Side chain by side chain: a nanobody against a SnoaL-like protein

The target is a SnoaL-like domain-containing protein from Mycobacteriaceae.

Target sequence: MLILEGPADGADIVTDVMGRWKAGVDFHRPEQVAALFTEDALFQGLHPDPTRGTAAIIDYYAGQPQDLWAEFALLTCRRYTAGMIVGYLAVDFHAGTRSVTSTHLTVVLVHGSTGWHIAHYHVSLIP

Starting nanobody, numbered sequentially along the chain: QVQLQESGGGLVQAGGSLRLSCAASERTSNIFSVGWFRQAPGREREFLAQIFPSDGETYYAESVKDRTTISRDNAKNTVYLEMNNLNADDTGIYFCAAPLWSTTASYSGKMYWGQGTQVTVSS

Backbone model:
């Protein structure tokens, strides 16, 4: 029997996690970003090969320009269980003022003992 | 549009302390984090400390964590940076910054920077 909790709006949860993700990205804090993920998270950045686990996520964000910053808009989200929310976002990644990369991002959030974490992250380019 | 203003800089004796303030021009529920950075002449901007005003969680750069405290006063919409035992290497322009998400914009906001406050440490 699945017990459905009546938590706050799933949009608020996604926005809080993604706001903390943005803070880590904008301040160039790769370990802080990775701490938002589950230990075995599946991660697909803008490279063709997905990765698993927080060590790869740290390396990915450590490799970004120091002046990288992100802005996002929550497009929609869906709560599938009391402990699982899927968020769909538009994300613009800025390399300082030099370029903007527009993407769509899907995140799967799971609720664990220490709160909500990203278990799956997949970003795709908007041509 | 949130504007950030630093204050509290100036001339400080070596071994002394600084207390800087970062005030937002108006309250906004979309401030997720406030950070402090500094830039010494000829060097890149350096992260010092960060706070999440909603729950008070903090992060510090390892190089300064033993003598630095970041704190908040949400009623005044202000974040403070205290640093003790200053030396000449602490001379520079100190900036506060906030990666904001505004409920009045179509997208999350960009990083907002204050104009900076000069700190000069004399021996």
């Amino acid at each position: 029997m699945l017990i459905l909790e009546g938590p706050a709006d799933g949009a608020d949860i996604v926005t809080d996690v993604m706001g903390r993700w943005k803070a880590g990205v904008d301040f160039h804090r790769p370990e802080q970003v990775a701490a938002l993920f589950t230990e075995d998270a599946l991660f697909q950045g803008l490279h063709p090969d997905p990765t698993r686990g927080t060590a790869a996520i740290i390396d990915y964000y450590a490799g970004q320009p120091q002046d990288l910053w992100a802005e996002f808009a929550l497009l929609t989200c869906r709560r599938y269980t009391a402990g699982m929310i899927v968020g769909y976002l538009a994300v613009d990644f800025h390399a300082g003022t030099r370029s903007v990369t527009s993407t769509h991002l899907t995140v799967v959030l799971v609720h664990g003992s220490t709160g909500w974490h990203i278990a799956h992250y997949h970003v795709s380019l908007i041509p | 549009q949130v504007q950030l203003q630093e204050s509290g800089g100036g001339l400080v004796q070596a071994g002394g302390s600084l207390r800087l303030s970062c005030a937002a021009s108006e309250r906004t529920s979309n401030i997720f984090s406030v950070g402090w950075f500094r830039q010494a002449p000829g060097r890149e901007r350096e992260f010092l400390a960060q706070i999440f005003p909603s729950d008070g969680e903090t992060y510090y750069a390892e190089s300064v964590k033993d003598r630095t405290t970041i704190s908040r006063d949400n009623a005044k919409n202000t974040v403070y940076l205290e640093m003790n035992n200053l030396n000449a290497d602490d001379t520079g322009i100190y900036f506060c910054a906030a990666p904001l998400w505004s409920t009045t914009a179509s997208y999350s906001g960009k990083m907002y920077w204050g104009q900076g406050t000069q700190v000069t440490v004399s021996s």

All structures and effects described here come from a structural model, so they are plausible predictions that nobody has measured.

Trial 1, S33T+F52L+Y59L, is predicted to impair binding severely. In the starting binder, F52 in CDR2 lies against the target's R20 and A23, Y59 rests on target Q32, and S33 in CDR1 grazes target A23 and F27. The model cannot place the variant reliably. Trading flat aromatic rings for smaller leucines may leave this helical surface poorly covered, though no one replacement can be blamed.

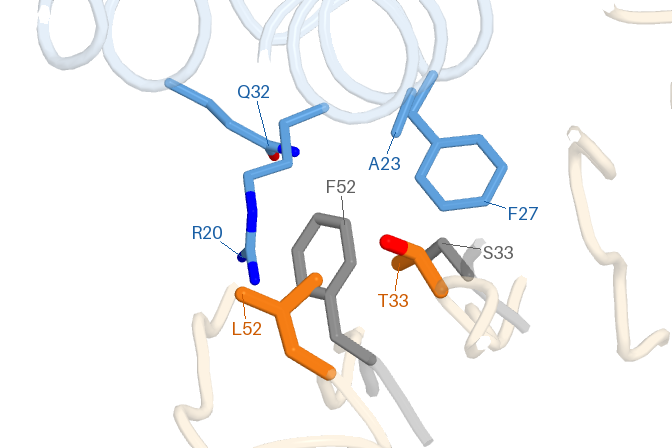
F52L and S33T near target R20, A23, F27 and Q32, with old side chains in gray, new ones in orange and target residues in blue. Only one of the repeated predictions is pictured each time, with dashes for its possible hydrogen bonds; the text follows the consensus of the predictions, so the two can differ.

In trial 2, F52L+G109Y, predicted binding is greatly reduced. Binder G109, in CDR3, makes a backbone hydrogen bond to target K22, and the variant has no dependable docking position. A rigid tyrosine ring may be hard to fit where glycine was, but the missing F52 ring could equally be responsible.

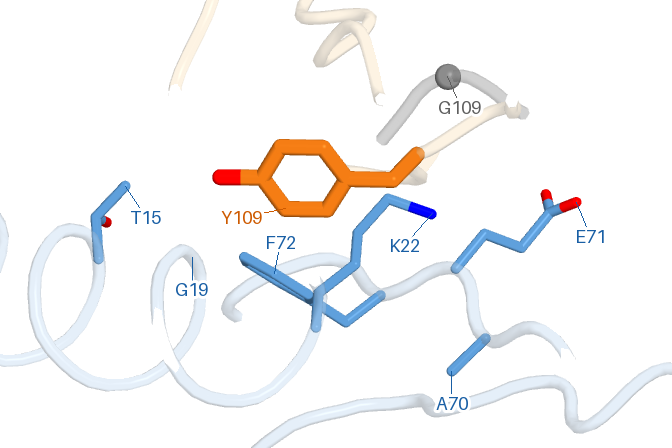
G109Y in superposition, with target G19, K22 and F72.

Trial 3, S33Q+Y59F+L100R, is much less likely to bind, by the model, which settles on no clear complex. Binder L100 only brushes target K22, and an arginine there could bring like charges together. Position 33 also grows and position 59 loses its hydroxyl, so the cause remains open.

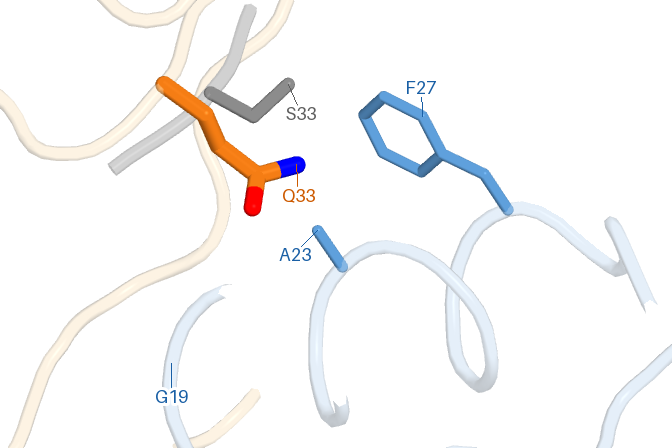
S33Q beside target G19, A23 and F27.

Trial 4, V34I+F52L+Y107L, is computed to be highly unfavorable. Binder V34 has only a marginal contact with target F27, while Y107 leans on A73 in a target strand. Removing the rings at 52 and 107 may strip support from both CDR2 and CDR3, but the complex is too uncertain to show it. F52L keeps appearing in company, so its own effect is unknown.

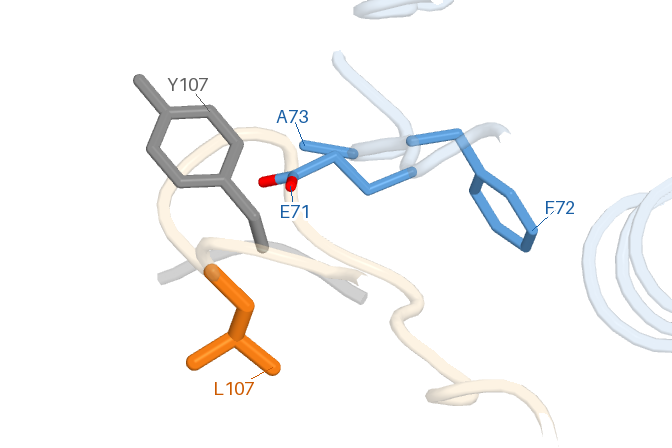
Y107L in superposition, with target E71, F72 and A73.

Trial 5, G35F+W101L, is predicted to weaken binding sharply, leaving no trustworthy arrangement of the chains. Binder G35 sits just within reach of target F27, and W101 spans target T15 and F72. Phenylalanine may overcrowd the first site, and leucine may be too small to bridge the second.

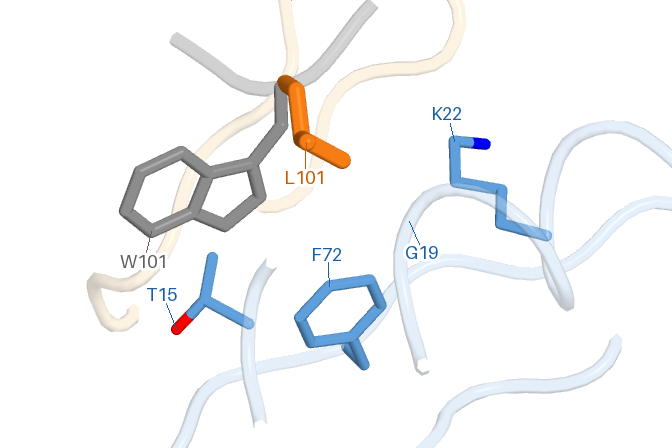
W101L among target T15, G19, K22 and F72.

With P99I in trial 6, predicted binding is improved. At this CDR3 position, isoleucine meets the same target residues as proline did: K22, A23 and F27. The gain may therefore come from a closer hydrophobic fit against the lysine's carbon chain, the alanine and the ring, or from freeing the backbone of proline's constraint. This design becomes the incumbent, the best so far and the base for further replacements.

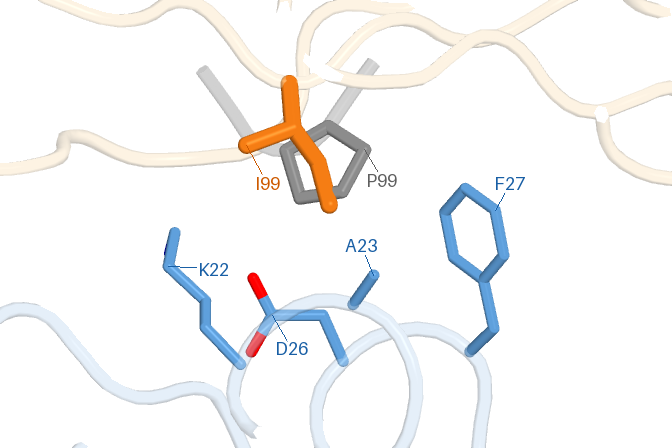
P99I facing target K22, A23, D26 and F27.

Trial 7, S33M+Q50F, is predicted to impair binding heavily, and the model loses track of where the binder sits. Binder Q50 in CDR2 both lies against target F27 and hydrogen-bonds to target Q32. Phenylalanine cannot make that bond, and together with a longer side chain at 33 it may crowd F27.

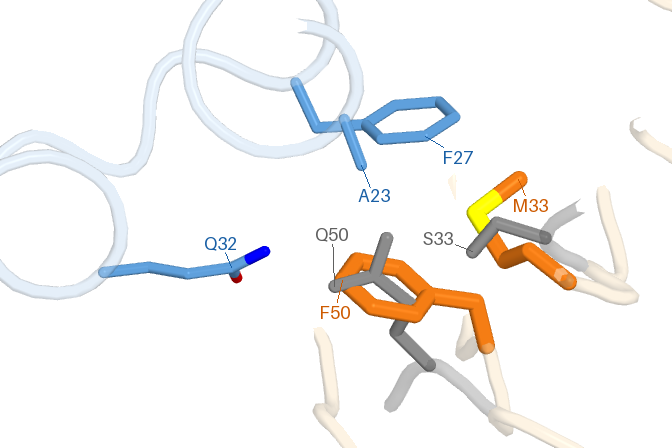
Q50F and S33M around target A23, F27 and Q32.

Trial 8, W101H+S106P+S108A, is computed to be unfavorable. In the incumbent, binder S106 and S108 form backbone hydrogen bonds with target L74 and F72, fastening CDR3 along a strand. Those bonds disappear: P106 only skims F72 and A73, and A108 only skims K22. Binder H101 keeps no consistent contact, and Y107 leaves target A73. Proline lacks a backbone NH, alanine lacks serine's hydroxyl and histidine is smaller than tryptophan, so each could help loosen the loop.

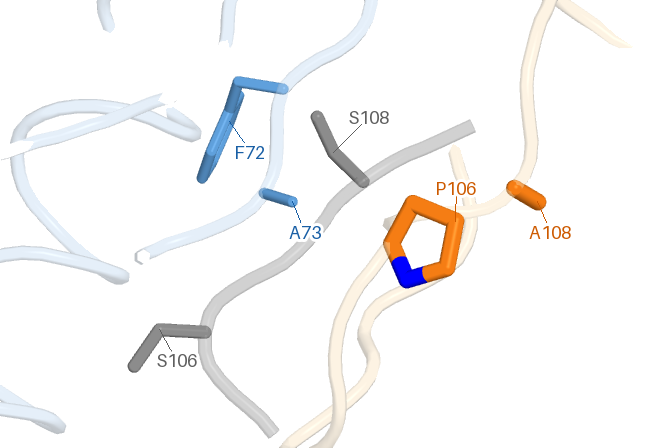
S106P and S108A in superposition, with target F72 and A73.

Trial 9, I99T, leaves the binder far less likely to bind, by the model, with no well-defined complex. Threonine branches like isoleucine but is shorter and carries a hydroxyl. Since both proline and isoleucine are accommodated, the patch formed by target K22, A23 and F27 seems to favor a nonpolar partner.

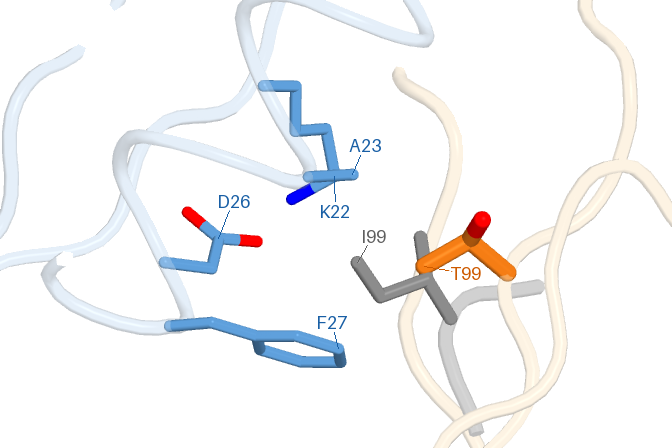
I99T facing target K22, A23, D26 and F27.

G35R, in trial 10, is predicted to weaken binding drastically. The model finds no convincing fit once a long, charged side chain replaces the binder glycine beside target F27. There is probably too little room here, and burying a charge would add to the cost.

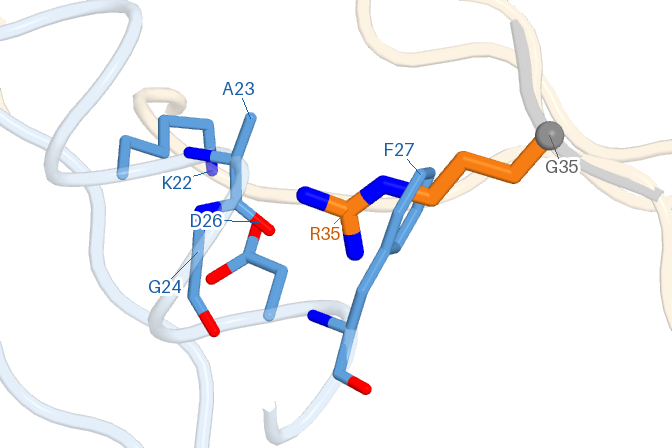
G35R in superposition, with target A23, D26 and F27.

For trial 11, G35R+I99V, predicted binding is again greatly reduced and the placement is unresolved. Valine offers less surface to target K22, A23 and F27 than isoleucine does. However, G35R is damaging enough alone that this says little about valine.

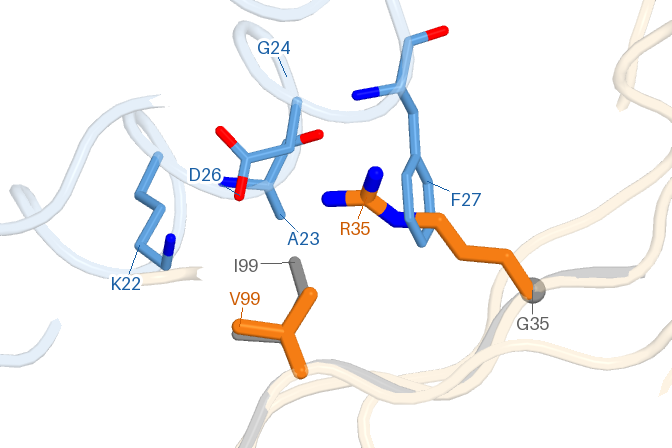
I99V and G35R in superposition, with target K22, A23 and F27.

Trial 12, S33R+Y59K+I99L, is computed to be very unfavorable and yields no reliable complex. It puts positive charges near target A23 and F27 and near Q32, on a face that already carries R20, K22 and R29. Repulsion or crowding could be at work, as could leucine's different shape at binder position 99.

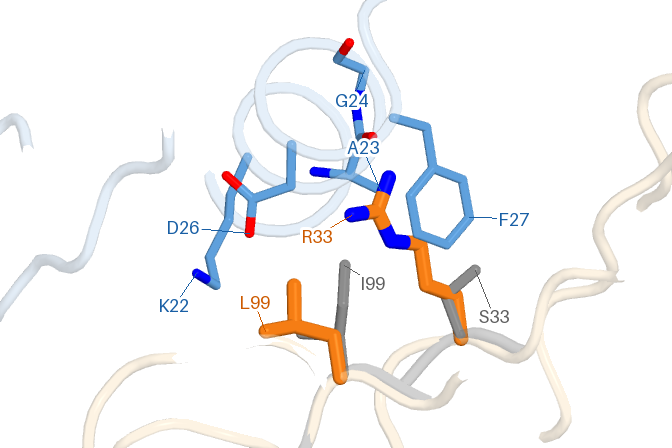
I99L and S33R in superposition, with target K22, A23 and F27.

Trial 13, D55V+I99V+S108N, is predicted to impair binding badly. Binder D55 in CDR2 forms a salt bridge with target R20, which valine cannot do. Meanwhile position 99 shrinks, and asparagine may not reproduce serine's hydrogen bond to the backbone of target F72. With the docking uncertain, these costs cannot be separated.

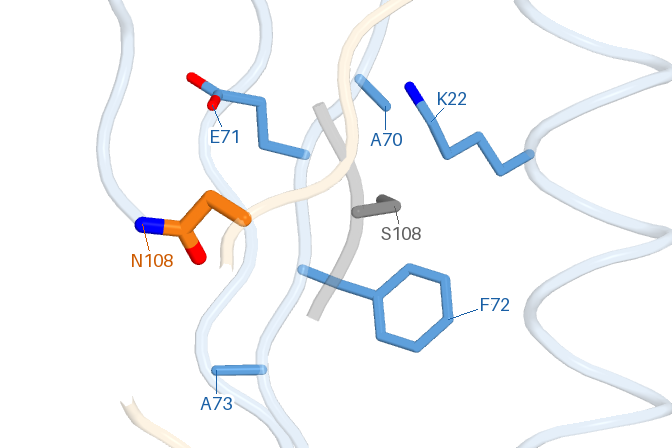
S108N near target K22, E71, F72 and A73.

By the model, trial 14, F32K+S33R+D55S, is much less likely to bind, and its position on the target is unclear. Binder F32 in CDR1 covers target G19 and R20. The replacements remove that ring and the D55 salt bridge while adding positive charge, plausibly a poor match for the target's arginine.

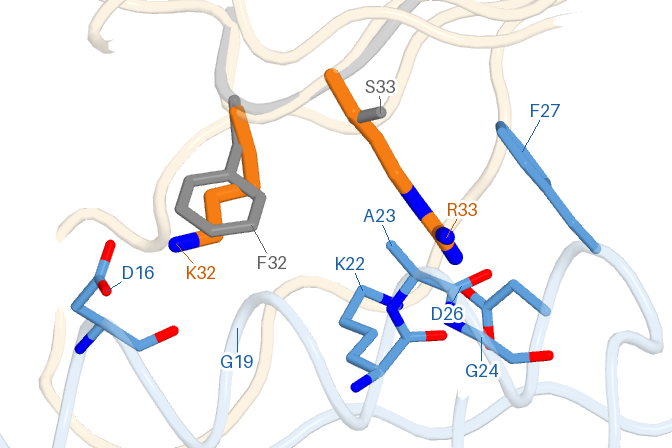
S33R and F32K in superposition, with target D16, G19, A23 and F27.

Trial 15, G35V+Y59R, is predicted to weaken binding greatly, again without a credible complex. Even valine may be too large beside target F27, which would fit the results with phenylalanine and arginine at binder position 35. The loss of the Y59 ring against target Q32 is another candidate.

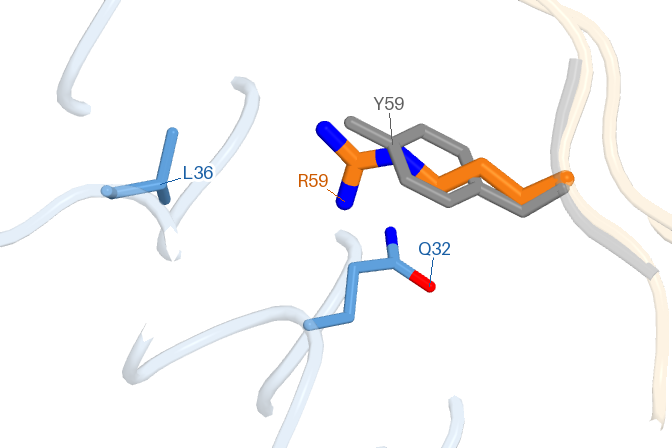
Y59R in superposition, with target Q32 and L36.

In trial 16, A97V+G109M, predicted binding is greatly improved. Binder A97 in CDR3 had no lasting contact, whereas valine reaches target F27. Methionine at 109 replaces glycine's backbone bond to K22 with side-chain contacts to target G19, K22 and F72. Its flexible, nonpolar chain may settle between helix and strand more easily than a tyrosine would, though neither replacement is tested alone.

The surrounding interface shifts too. Binder F32 gains target D16, S54 hydrogen-bonds to R20, and Y107 moves from A73 to A11, while I99 loses F27 and S108 loses K22. Both replacements join P99I in the new incumbent.

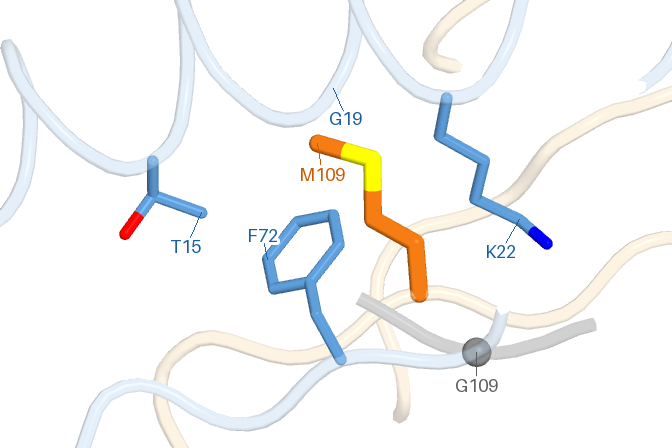
G109M in superposition, with target T15, G19, K22 and F72.

Trial 17, S33V+P53F+M111I, is predicted to strengthen binding. In CDR3, isoleucine at 111 keeps methionine's contact with target D26 and adds W69, while binder I99 regains target F27. V33 lightly meets target A23 and F27, where serine had no stable contact in the incumbent. Position 53 makes no consistent contact before or after, so contacts do not explain any part it plays. The added nonpolar contact may account for the gain, and all three replacements are kept.

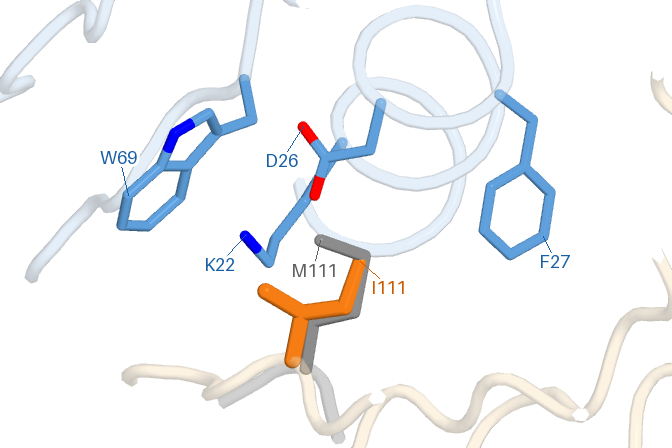
M111I near target K22, D26, F27 and W69.

The best design overall is this one, carrying S33V+P53F+A97V+P99I+G109M+M111I. Its interface is modelled with confidence, and it is predicted to bind far better than the starting nanobody.

Final sequence: QVQLQESGGGLVQAGGSLRLSCAASERTSNIFVVGWFRQAPGREREFLAQIFFSDGETYYAESVKDRTTISRDNAKNTVYLEMNNLNADDTGIYFCVAILWSTTASYSMKIYWGQGTQVTVSS

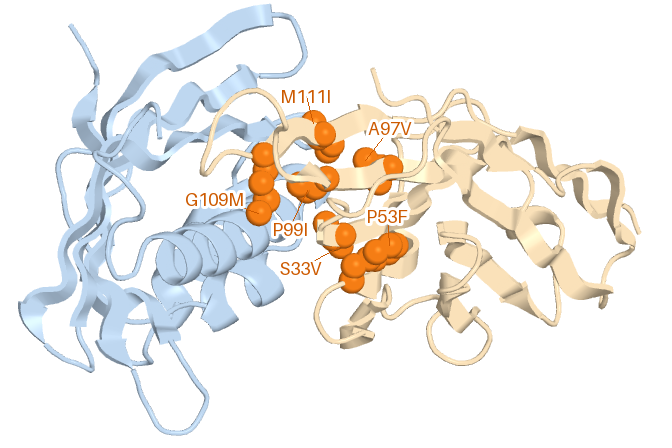
The whole final complex, with the target in pale blue, the binder in pale orange and side chains that differ from the start as orange spheres.

The predictions favor a binder that surrounds target F27 with nonpolar side chains: framework F37 and F47, and V97 and I99 in CDR3. Binder Q50 borders this cluster and hydrogen-bonds to target Q32, which Y59 also contacts. Around target R20, the favored design keeps aromatic rings at 32 and 52, a hydrogen-bonding serine at 54 and acidic side chains at 55 and 57.

Toward the target's strands, the model favors flexible, nonpolar M109 against G19, K22 and F72, branched I111 against D26 and W69, and positively charged K110 paired with E71. Large binder aromatics cover the adjoining surface, with W101 on target T15 and Y107 on L4, A11, T15 and L74. Y107 also bonds to L74 backbone to backbone.

The clearest things to avoid, each computed in isolation, are arginine in place of the binder's glycine at 35 and polar threonine at 99. Combined replacements suggest, less firmly, avoiding any side chain at 35, long ones at 33, the loss of interface aromatics, added positive charge near target R20, and changes that break CDR3's hydrogen bonds to the target strand.